# A minibinder against glucose-1-dehydrogenase

## The starting design

The target was glucose-1-dehydrogenase from Actinomycetes, and the binder was a 64-residue miniprotein. All structures and binding effects described here were computed, and none is an experimental finding.

Target sequence: MHLEGKKVVVVGGSAGIGRRVAADVVDHGGSAVVVGHSKARVDETLDDLVNRGGDAWGISAELTDRDAVTDIQRVLGEQHRDATLLVNAAGFFIPKPFLEYGQLDYDAYMELNYALFFLTQTVVRGMIAGGDGGSIVNIGSMWAHQALGVTPSTGHSMQKAGLHALTHNLAIELARHKIRVNAVSPAAVRTPALQRWFPTDEIDATLGEFAPLHPLGRVGTPTDIAGAIRYLLSDESSWITGMILNVDGGFTAGRN

Starting binder sequence: DDDDDLDDDDDDDDGFEGDKILIKHKNGDITKVIDAAAKRSSDLDPLEQEMIFIILLKRWKRLQ

In silico complex, binder last:
Amino acid sequence: MHLEGKKVVVVGGSAGIGRRVAADVVDHGGSAVVVGHSKARVDETLDDLVNRGGDAWGISAELTDRDAVTDIQRVLGEQHRDATLLVNAAGFFIPKPFLEYGQLDYDAYMELNYALFFLTQTVVRGMIAGGDGGSIVNIGSMWAHQALGVTPSTGHSMQKAGLHALTHNLAIELARHKIRVNAVSPAAVRTPALQRWFPTDEIDATLGEFAPLHPLGRVGTPTDIAGAIRYLLSDESSWITGMILNVDGGFTAGRN
Amino acid sequence: DDDDDLDDDDDDDDGFEGDKILIKHKNGDITKVIDAAAKRSSDLDPLEQEMIFIILLKRWKRLQ
């Protein structure tokens, strides 16, 4: 799979899946623009991408700040109109019972969607002006379609469901410009970050409870998710648009 | 590595001791523990946060 000469914008590209996708694009001959809220994390990510041999640019900004979103739009529209790949990976997850939500809790999720909407609009304008088509991958969630009682997540679920709806609408509207728009919907993923927080035996016990819920017998890895995203970014998926792709080890396919 | 936000334990029982989360029976206000975890995980992606909160809240429920 070759991404030679392609530039990806990764919104939320300094952490987790977004950072892994930026690295994968560079490893496959591309370059990356990484947007993240922590300057230290963005700088670390840029160093990693340069060490992998790719061109990379960073933007540090808080996506819930509309003036910051305007500034990102300006940089993308002036310096990165040649980007034909976009990954929307920015997000957060903070559980809270529905009756305990305050307006600020709700607003944070809606401001995130404001940012993703308008940053996508700016990148799409560059794609259309360039005339070479493009590919957009939104990182959704199975929580747009299901819920987990131990972690009530109404705001997050609404935000991700909105992103799935954006995927469908943009896929139809942008097809005439040869821009494909898809989403991945991950299930449970083990990451190295867990070891900072919990003893290994507690991580293993909890993930051991979750593994059988996935027919393939294990929780996912960042590699599992990033591989699906890379495929959807590439021309190998040229007949795929408007897809919400479950990358979940079979979690949502049915019951045993 | 962003360890600065994990160095400060104040007198509030936020369920952390250094870098590790310690939820005990005496953590009567789980809201403070959730708020501290949210702040300390703000540089992580939502899939990382999700699993952190699943483990944290499953431990909390066992201790009640």

Most of the interface came from the binder's last helix, beginning at P46. Its M51, I52, I54 and I55 lay against nonpolar target residues including L148, L194, F198 and F210, while K58, R59 and R62 formed salt bridges with the target's E202 and E209. The loop entering this helix ran past the target's H37, R41 and I17. Farther back in the binder, F16, I21, A37, R40 and S41 gathered around the target's W197.

Each variant carried one or two swaps in the binder and was compared with the running best, initially this design.

## Along the last helix

The first variant combined F53W and I55V. The binder's F53 had rested on the target's F93 and P95, and I55 on its L194, F198, E202, I203 and T206. In the prediction, this variant seemed to bind far less strongly than the running best. No reliable pose emerged. Tryptophan may have been too large, or valine too small, but the effects could not be separated.

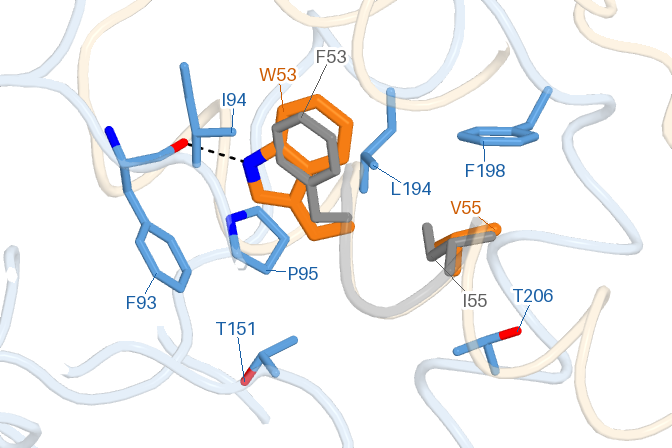
Binder swaps F53W and I55V near target F93, P95, L194 and F198, with old side chains gray, new ones orange and target residues blue. Throughout, dashed lines are the polar contacts of just the one model drawn; the discussion ignores those that don't recur across predictions.

Next, K20I replaced a lysine hydrogen-bonded to the backbone of the target's Q195, and F53V replaced the ring lying on F93 and P95. All told, predicted binding was about the same. I20 found no lasting partner, and V53 touched only P95. Elsewhere, the binder's F16 reached the target's F198 and P199, and E17 made a backbone hydrogen bond with its R196. Either the lost contacts mattered little or these gains offset them.

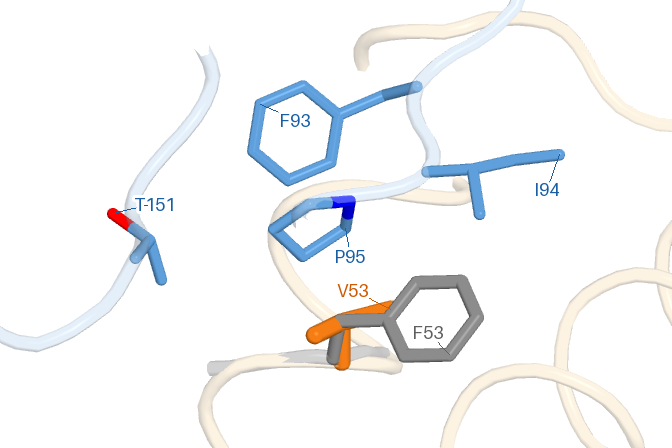
Binder swap F53V beside target F93, I94, P95 and T151.

I55L changed the branching of the side chain set among the target's L194, F198, E202, I203 and T206. For predicted binding, it was essentially inconsequential. Leucine kept F198, I203 and T206 but let go of the others, and the binder's R40 lost its backbone hydrogen bond to the target's R196. A nonpolar chain of similar size apparently sufficed.

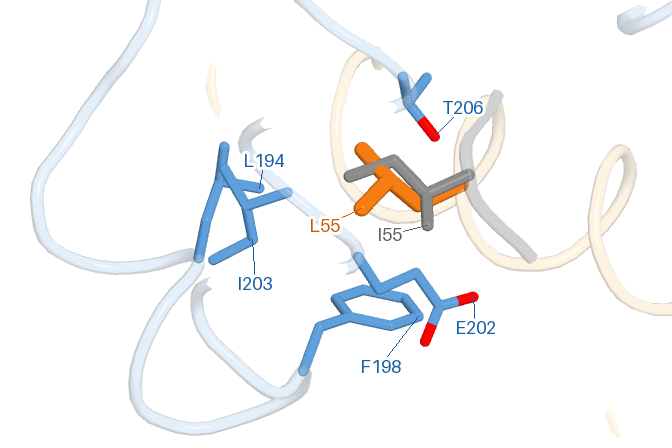
Binder swap I55L among target L194, F198, I203 and T206.

E48D shortened an acid that had lain against the target's T191 and A193. Following this swap, the binder was expected to bind less tightly. D48 kept both neighbours and even added a hydrogen bond to T191. The bond from binder R40 to target R196 disappeared, but it had done so harmlessly with I55L, so the contacts did not explain the decline.

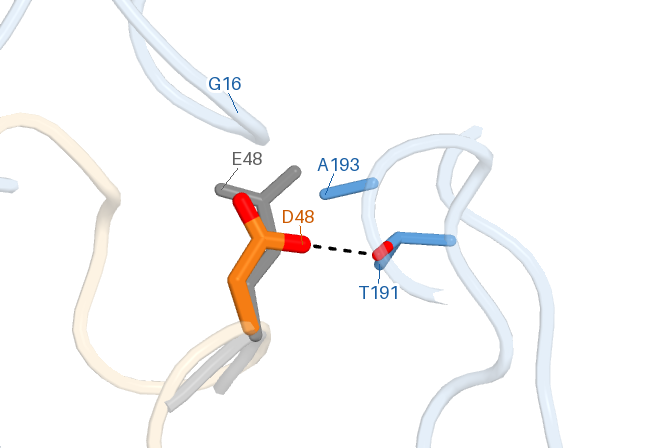
Binder swap E48D near target G16, T191 and A193.

F53Q and I55M revisited the ring on the target's F93 and P95 and the isoleucine between its L194 and T206. Modelled binding held roughly level. Q53 kept both partners, and M55 kept all but L194. Position 53 appeared not to need an aromatic ring, and flexible methionine seemed an adequate filler at 55. The starting design remained the running best.

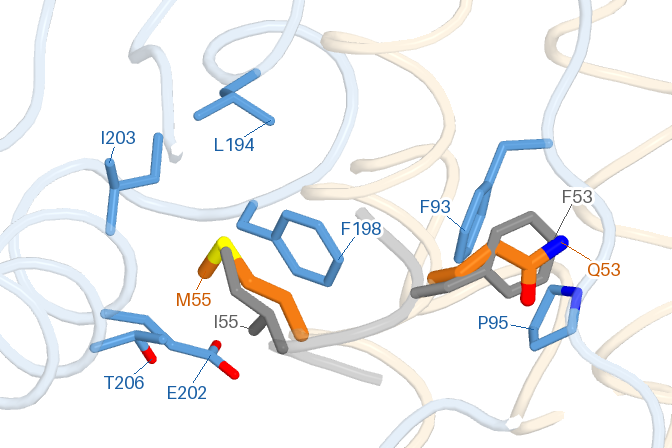
Binder swaps F53Q and I55M near target F93, P95, F198 and T206.

## Around W197 and the ends of the helix

R40Y replaced an arginine that had leaned on the target's W197 and hydrogen-bonded to R196 through the backbone. This form of the binder was predicted to grip the target more tightly, and it became the running best. Y40 stayed on W197 without the R196 bond. The binder's F16 gained the target's F198 and P199, and E17 bonded to the R196 backbone, though both changes had also appeared in neutral variants. The likelier benefit was an aromatic ring against the tryptophan, perhaps helped by removing a positive charge near R196.

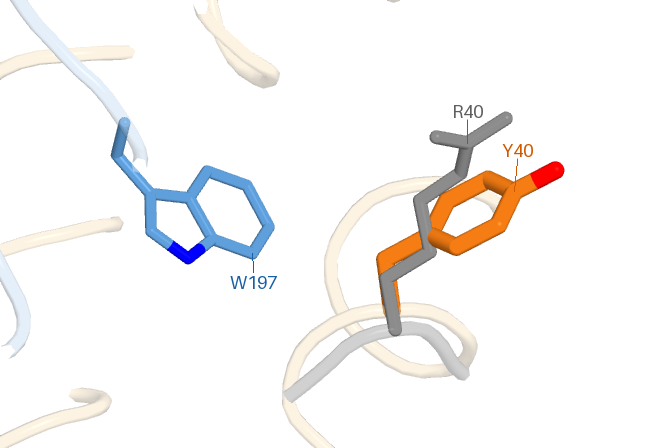
Binder swap R40Y against target W197.

With Y40 carried forward, I55F put a ring where isoleucine had met the target's L194, F198, E202, I203 and T206. The variant seemed, by prediction, to bind less strongly. F55 reached the target's L207, but the binder's M51 lost that residue, I52 lost F198, and R62 lost its salt bridge to E202. The rigid ring probably displaced neighbours that leucine and methionine had left in place.

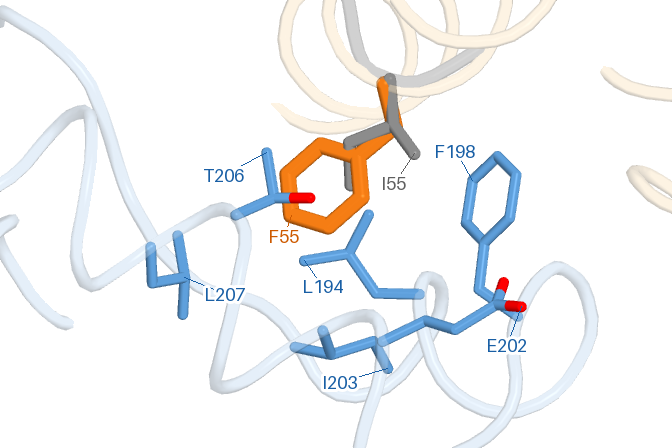
Binder swap I55F among target F198, I203, T206 and L207.

L47D placed an acid where leucine had touched the target's I17 and P186. Overall, computed binding was weaker. D47 lay against I17 and V189 without a hydrogen bond, and the binder's S42 lost its backbone bond to the target's H37. In this setting the carboxylate probably lacked a partner, and it sat close to the like charge of the binder's D45.

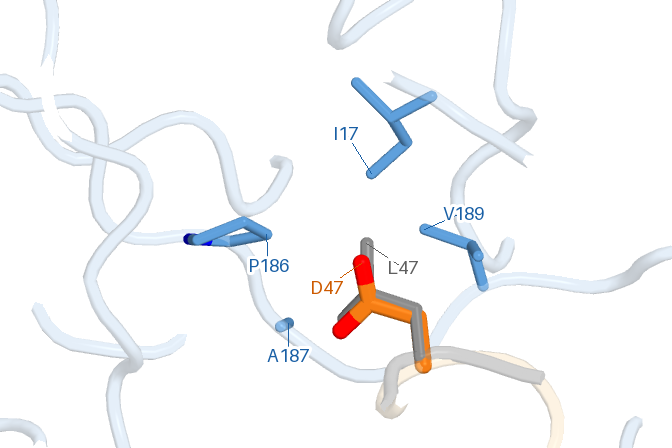
Binder swap L47D near target I17, P186 and V189.

S42K and E50Q came together. The binder's S42 had made a backbone hydrogen bond to the target's H37, while E50 had contacted F93 and W143 and hydrogen-bonded to the latter. The pair was harmful to predicted binding. Q50 preserved those interactions, but K42 only grazed H37, and the binder's F16 came off the target's W197, F198 and P199. The disturbed loop or the missing charge at 50 could have been responsible.

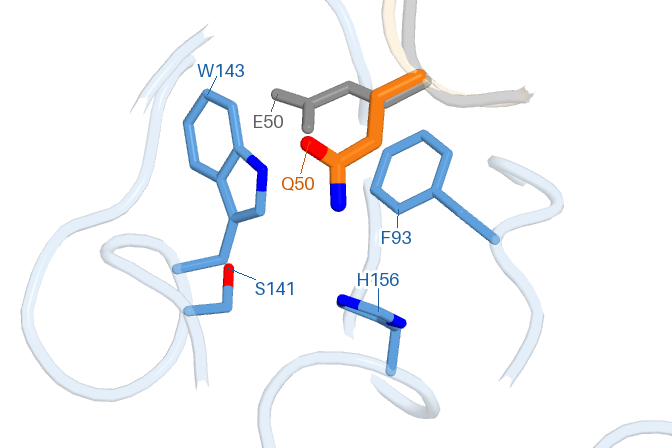
Binder swap E50Q near target F93, S141, W143 and H156.

Another variant joined L47K, at the leucine on the target's I17 and P186, with I52V, at the isoleucine on its W197 and F198. After these swaps, the binder was expected to hold less tightly. K47 added hydrogen bonds to the backbone of P186 and A187, and V52 kept both aromatic partners. The new bonds may not have repaid burying a charge, or valine may have filled its space less well.

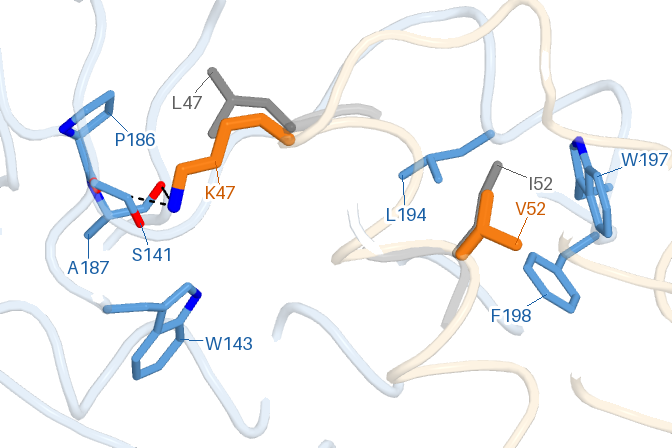
Binder swaps L47K and I52V near target P186, A187, W197 and F198.

F16T, replacing a ring on the target's W197, F198 and P199, was paired with I55F at the site between its L194 and T206. Binding worsened in the model. T16 retained its neighbours and added a hydrogen bond to the W197 backbone. As before, F55 took over L207 from the binder's M51, and I52 lost F198. Since I55F had been unfavorable alone, the threonine's own effect remained unclear.

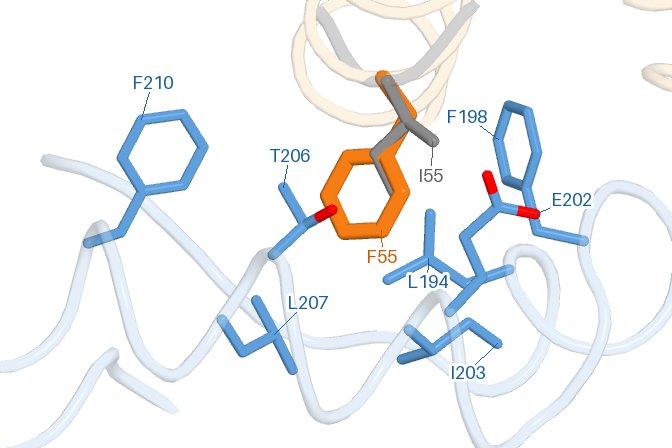
Binder swap I55F near target F198, T206, L207 and F210.

## The middle of the interface

M51E introduced a charge where methionine had nestled against the target's A188, L194 and L207. This form was predicted to grip far less tightly. E51 kept L194, touched V189 and hydrogen-bonded to the backbone of R190, but left A188 and L207. That bond was probably poor compensation for stripping water from a carboxylate in a greasy pocket.

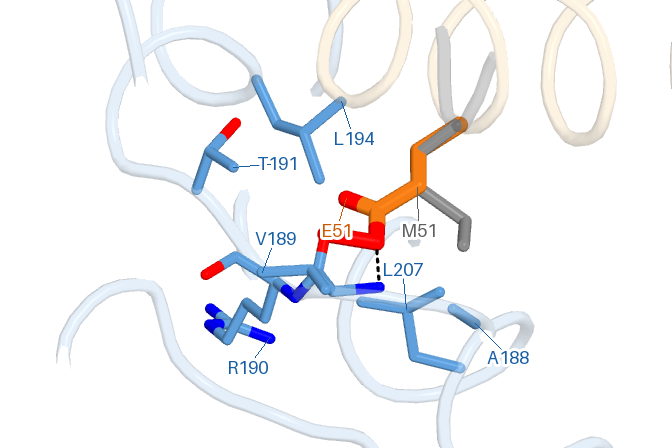
Binder swap M51E among target A188, V189, R190, L194 and L207.

A37F enlarged an alanine that had touched the target's W197. The variant appeared to bind about as strongly as the running best in the prediction. F37 reached I94 as well, while the binder's F53, I54 and I55 lost the target's F93, L148 and L194, respectively. There seemed to be room for the ring, with its gain offset along the helix.

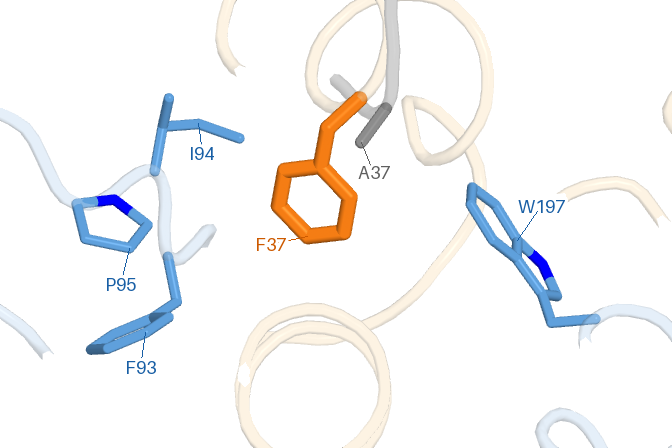
Binder swap A37F near target I94 and W197.

I54H altered the residue lying against the target's L148 and F210. On balance, modelled binding was much weaker. H54 kept only F210, and the neighbouring I55 lost the target's L194 and I203. A flat, polar imidazole was presumably a poor substitute for an aliphatic side chain on this nonpolar patch.

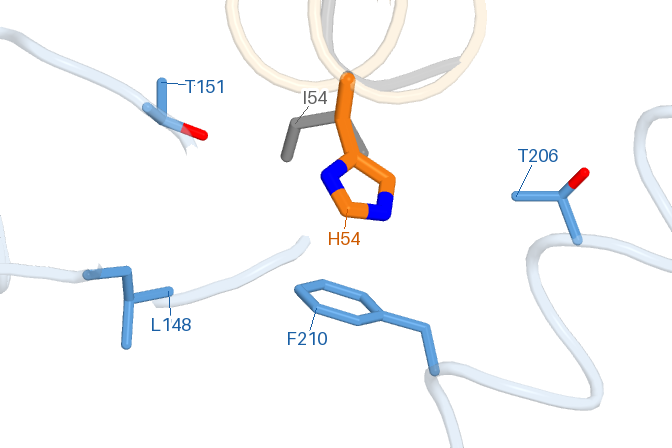
Binder swap I54H near target L148, T151 and F210.

E50W replaced the glutamate that had touched the target's F93 and hydrogen-bonded to its W143. For predicted binding, it was severely harmful. The model could not place the binder with confidence. Despite the aromatic surroundings, the site probably lacked room for an indole, which also could not accept the hydrogen bond that glutamate and glutamine had both made.

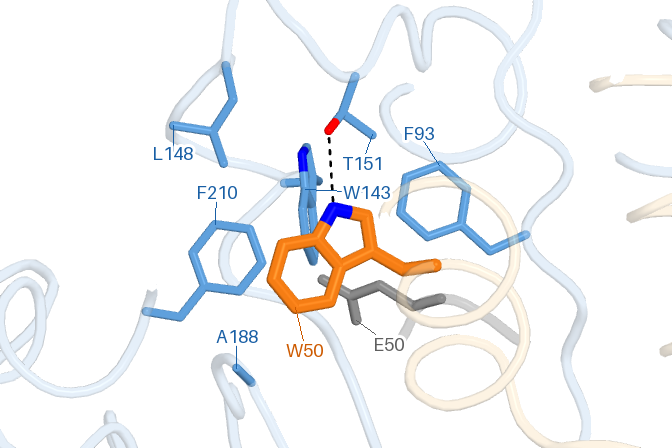
Binder swap E50W near target F93, W143, L148 and F210.

I52K put lysine in place of the isoleucine on the target's W197 and F198. With this swap, the binder was expected to bind far less tightly. Again there was no dependable pose. The likely cause was a charge forced into a sheltered, nonpolar part of the interface.

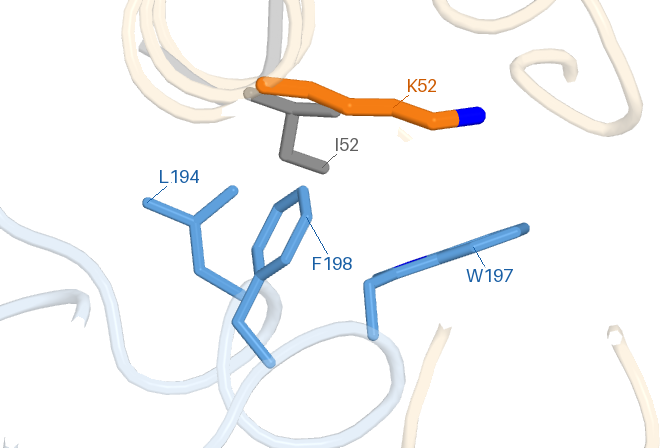
Binder swap I52K near target L194, W197 and F198.

I52V, now alone, trimmed a carbon from the same contact with the target's W197 and F198. Computed binding worsened, though less than with lysine. V52 still touched both rings, probably less snugly, and the binder's L44 lost the target's A193. This swap could therefore account for at least part of the decline seen when it accompanied L47K.

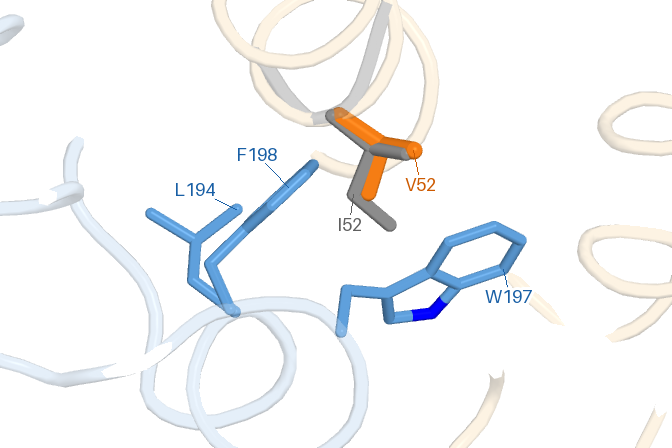
Binder swap I52V beside target L194, W197 and F198.

## The entry to the helix

D45S was combined with L47D. The binder's D45 had touched the target's G16 and hydrogen-bonded to the backbone of I17, while L47 had rested on I17 and P186. This form was predicted to grip more tightly and became the running best. S45 moved against A15, and D47 took over both the G16 contact and the I17 backbone bond. The binder's E48 also gained a salt bridge with the target's R41.

I17 begins a target helix, where exposed backbone amides suit a carboxylate. Because L47D alone had been unfavorable, serine probably freed this spot for D47 and removed a competing charge. D45S was never tested alone.

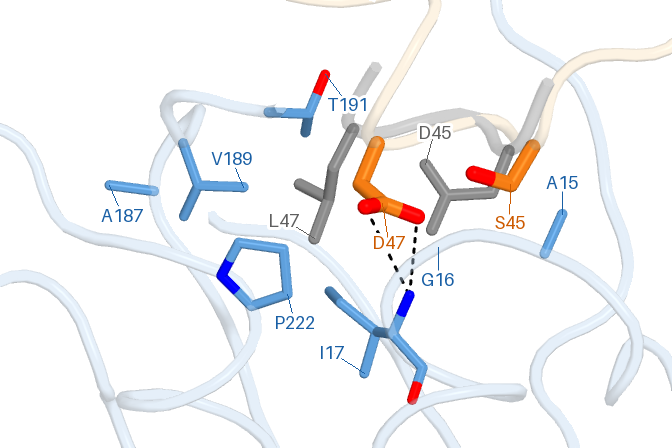
Binder swaps D45S and L47D near target A15, G16 and I17.

## What the target wants

The best design overall carried R40Y, D45S and L47D. It was predicted to bind far better than the start, with a confidently modelled interface.

Final binder sequence: DDDDDLDDDDDDDDGFEGDKILIKHKNGDITKVIDAAAKYSSDLSPDEQEMIFIILLKRWKRLQ

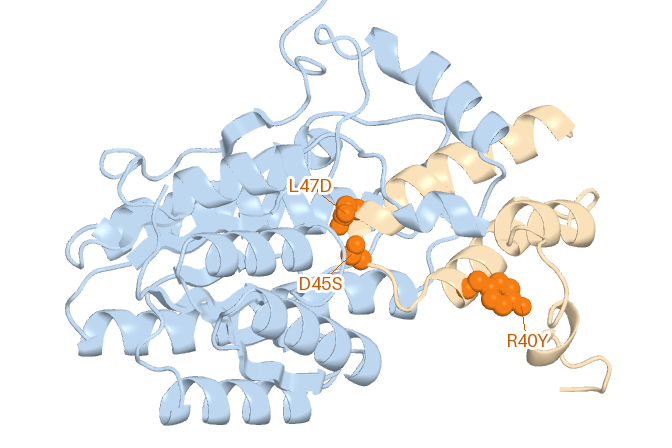
The final complex, with the target pale blue, the binder pale orange and side chains that differ from the start shown as orange spheres.

The predictions favored a helix with a closely fitted nonpolar face: methionine at binder position 51 against the target's A188, L194 and L207, isoleucine at 52 against W197 and F198, and isoleucine at 54 against L148 and F210. The charged or polar swaps tried there were very costly, and even valine at 52 fell short. Position 55 accepted isoleucine, leucine or methionine, but not phenylalanine.

Around that core, the models favored tyrosine at binder position 40 on the target's W197, glutamate over tryptophan at 50 beside W143, and glutamate over aspartate at 48. They preferred a single acid at the target's I17 backbone, best supplied by D47 with serine at 45. Binder positions 20, 37 and 53 looked more forgiving, although tryptophan at 53 remained suspect. The salt bridges from binder K58, R59 and R62 to target E202 and E209 were present in the final design but never tested directly. An extra hydrogen bond alone was a poor guide, since several variants gained one and still lost predicted affinity.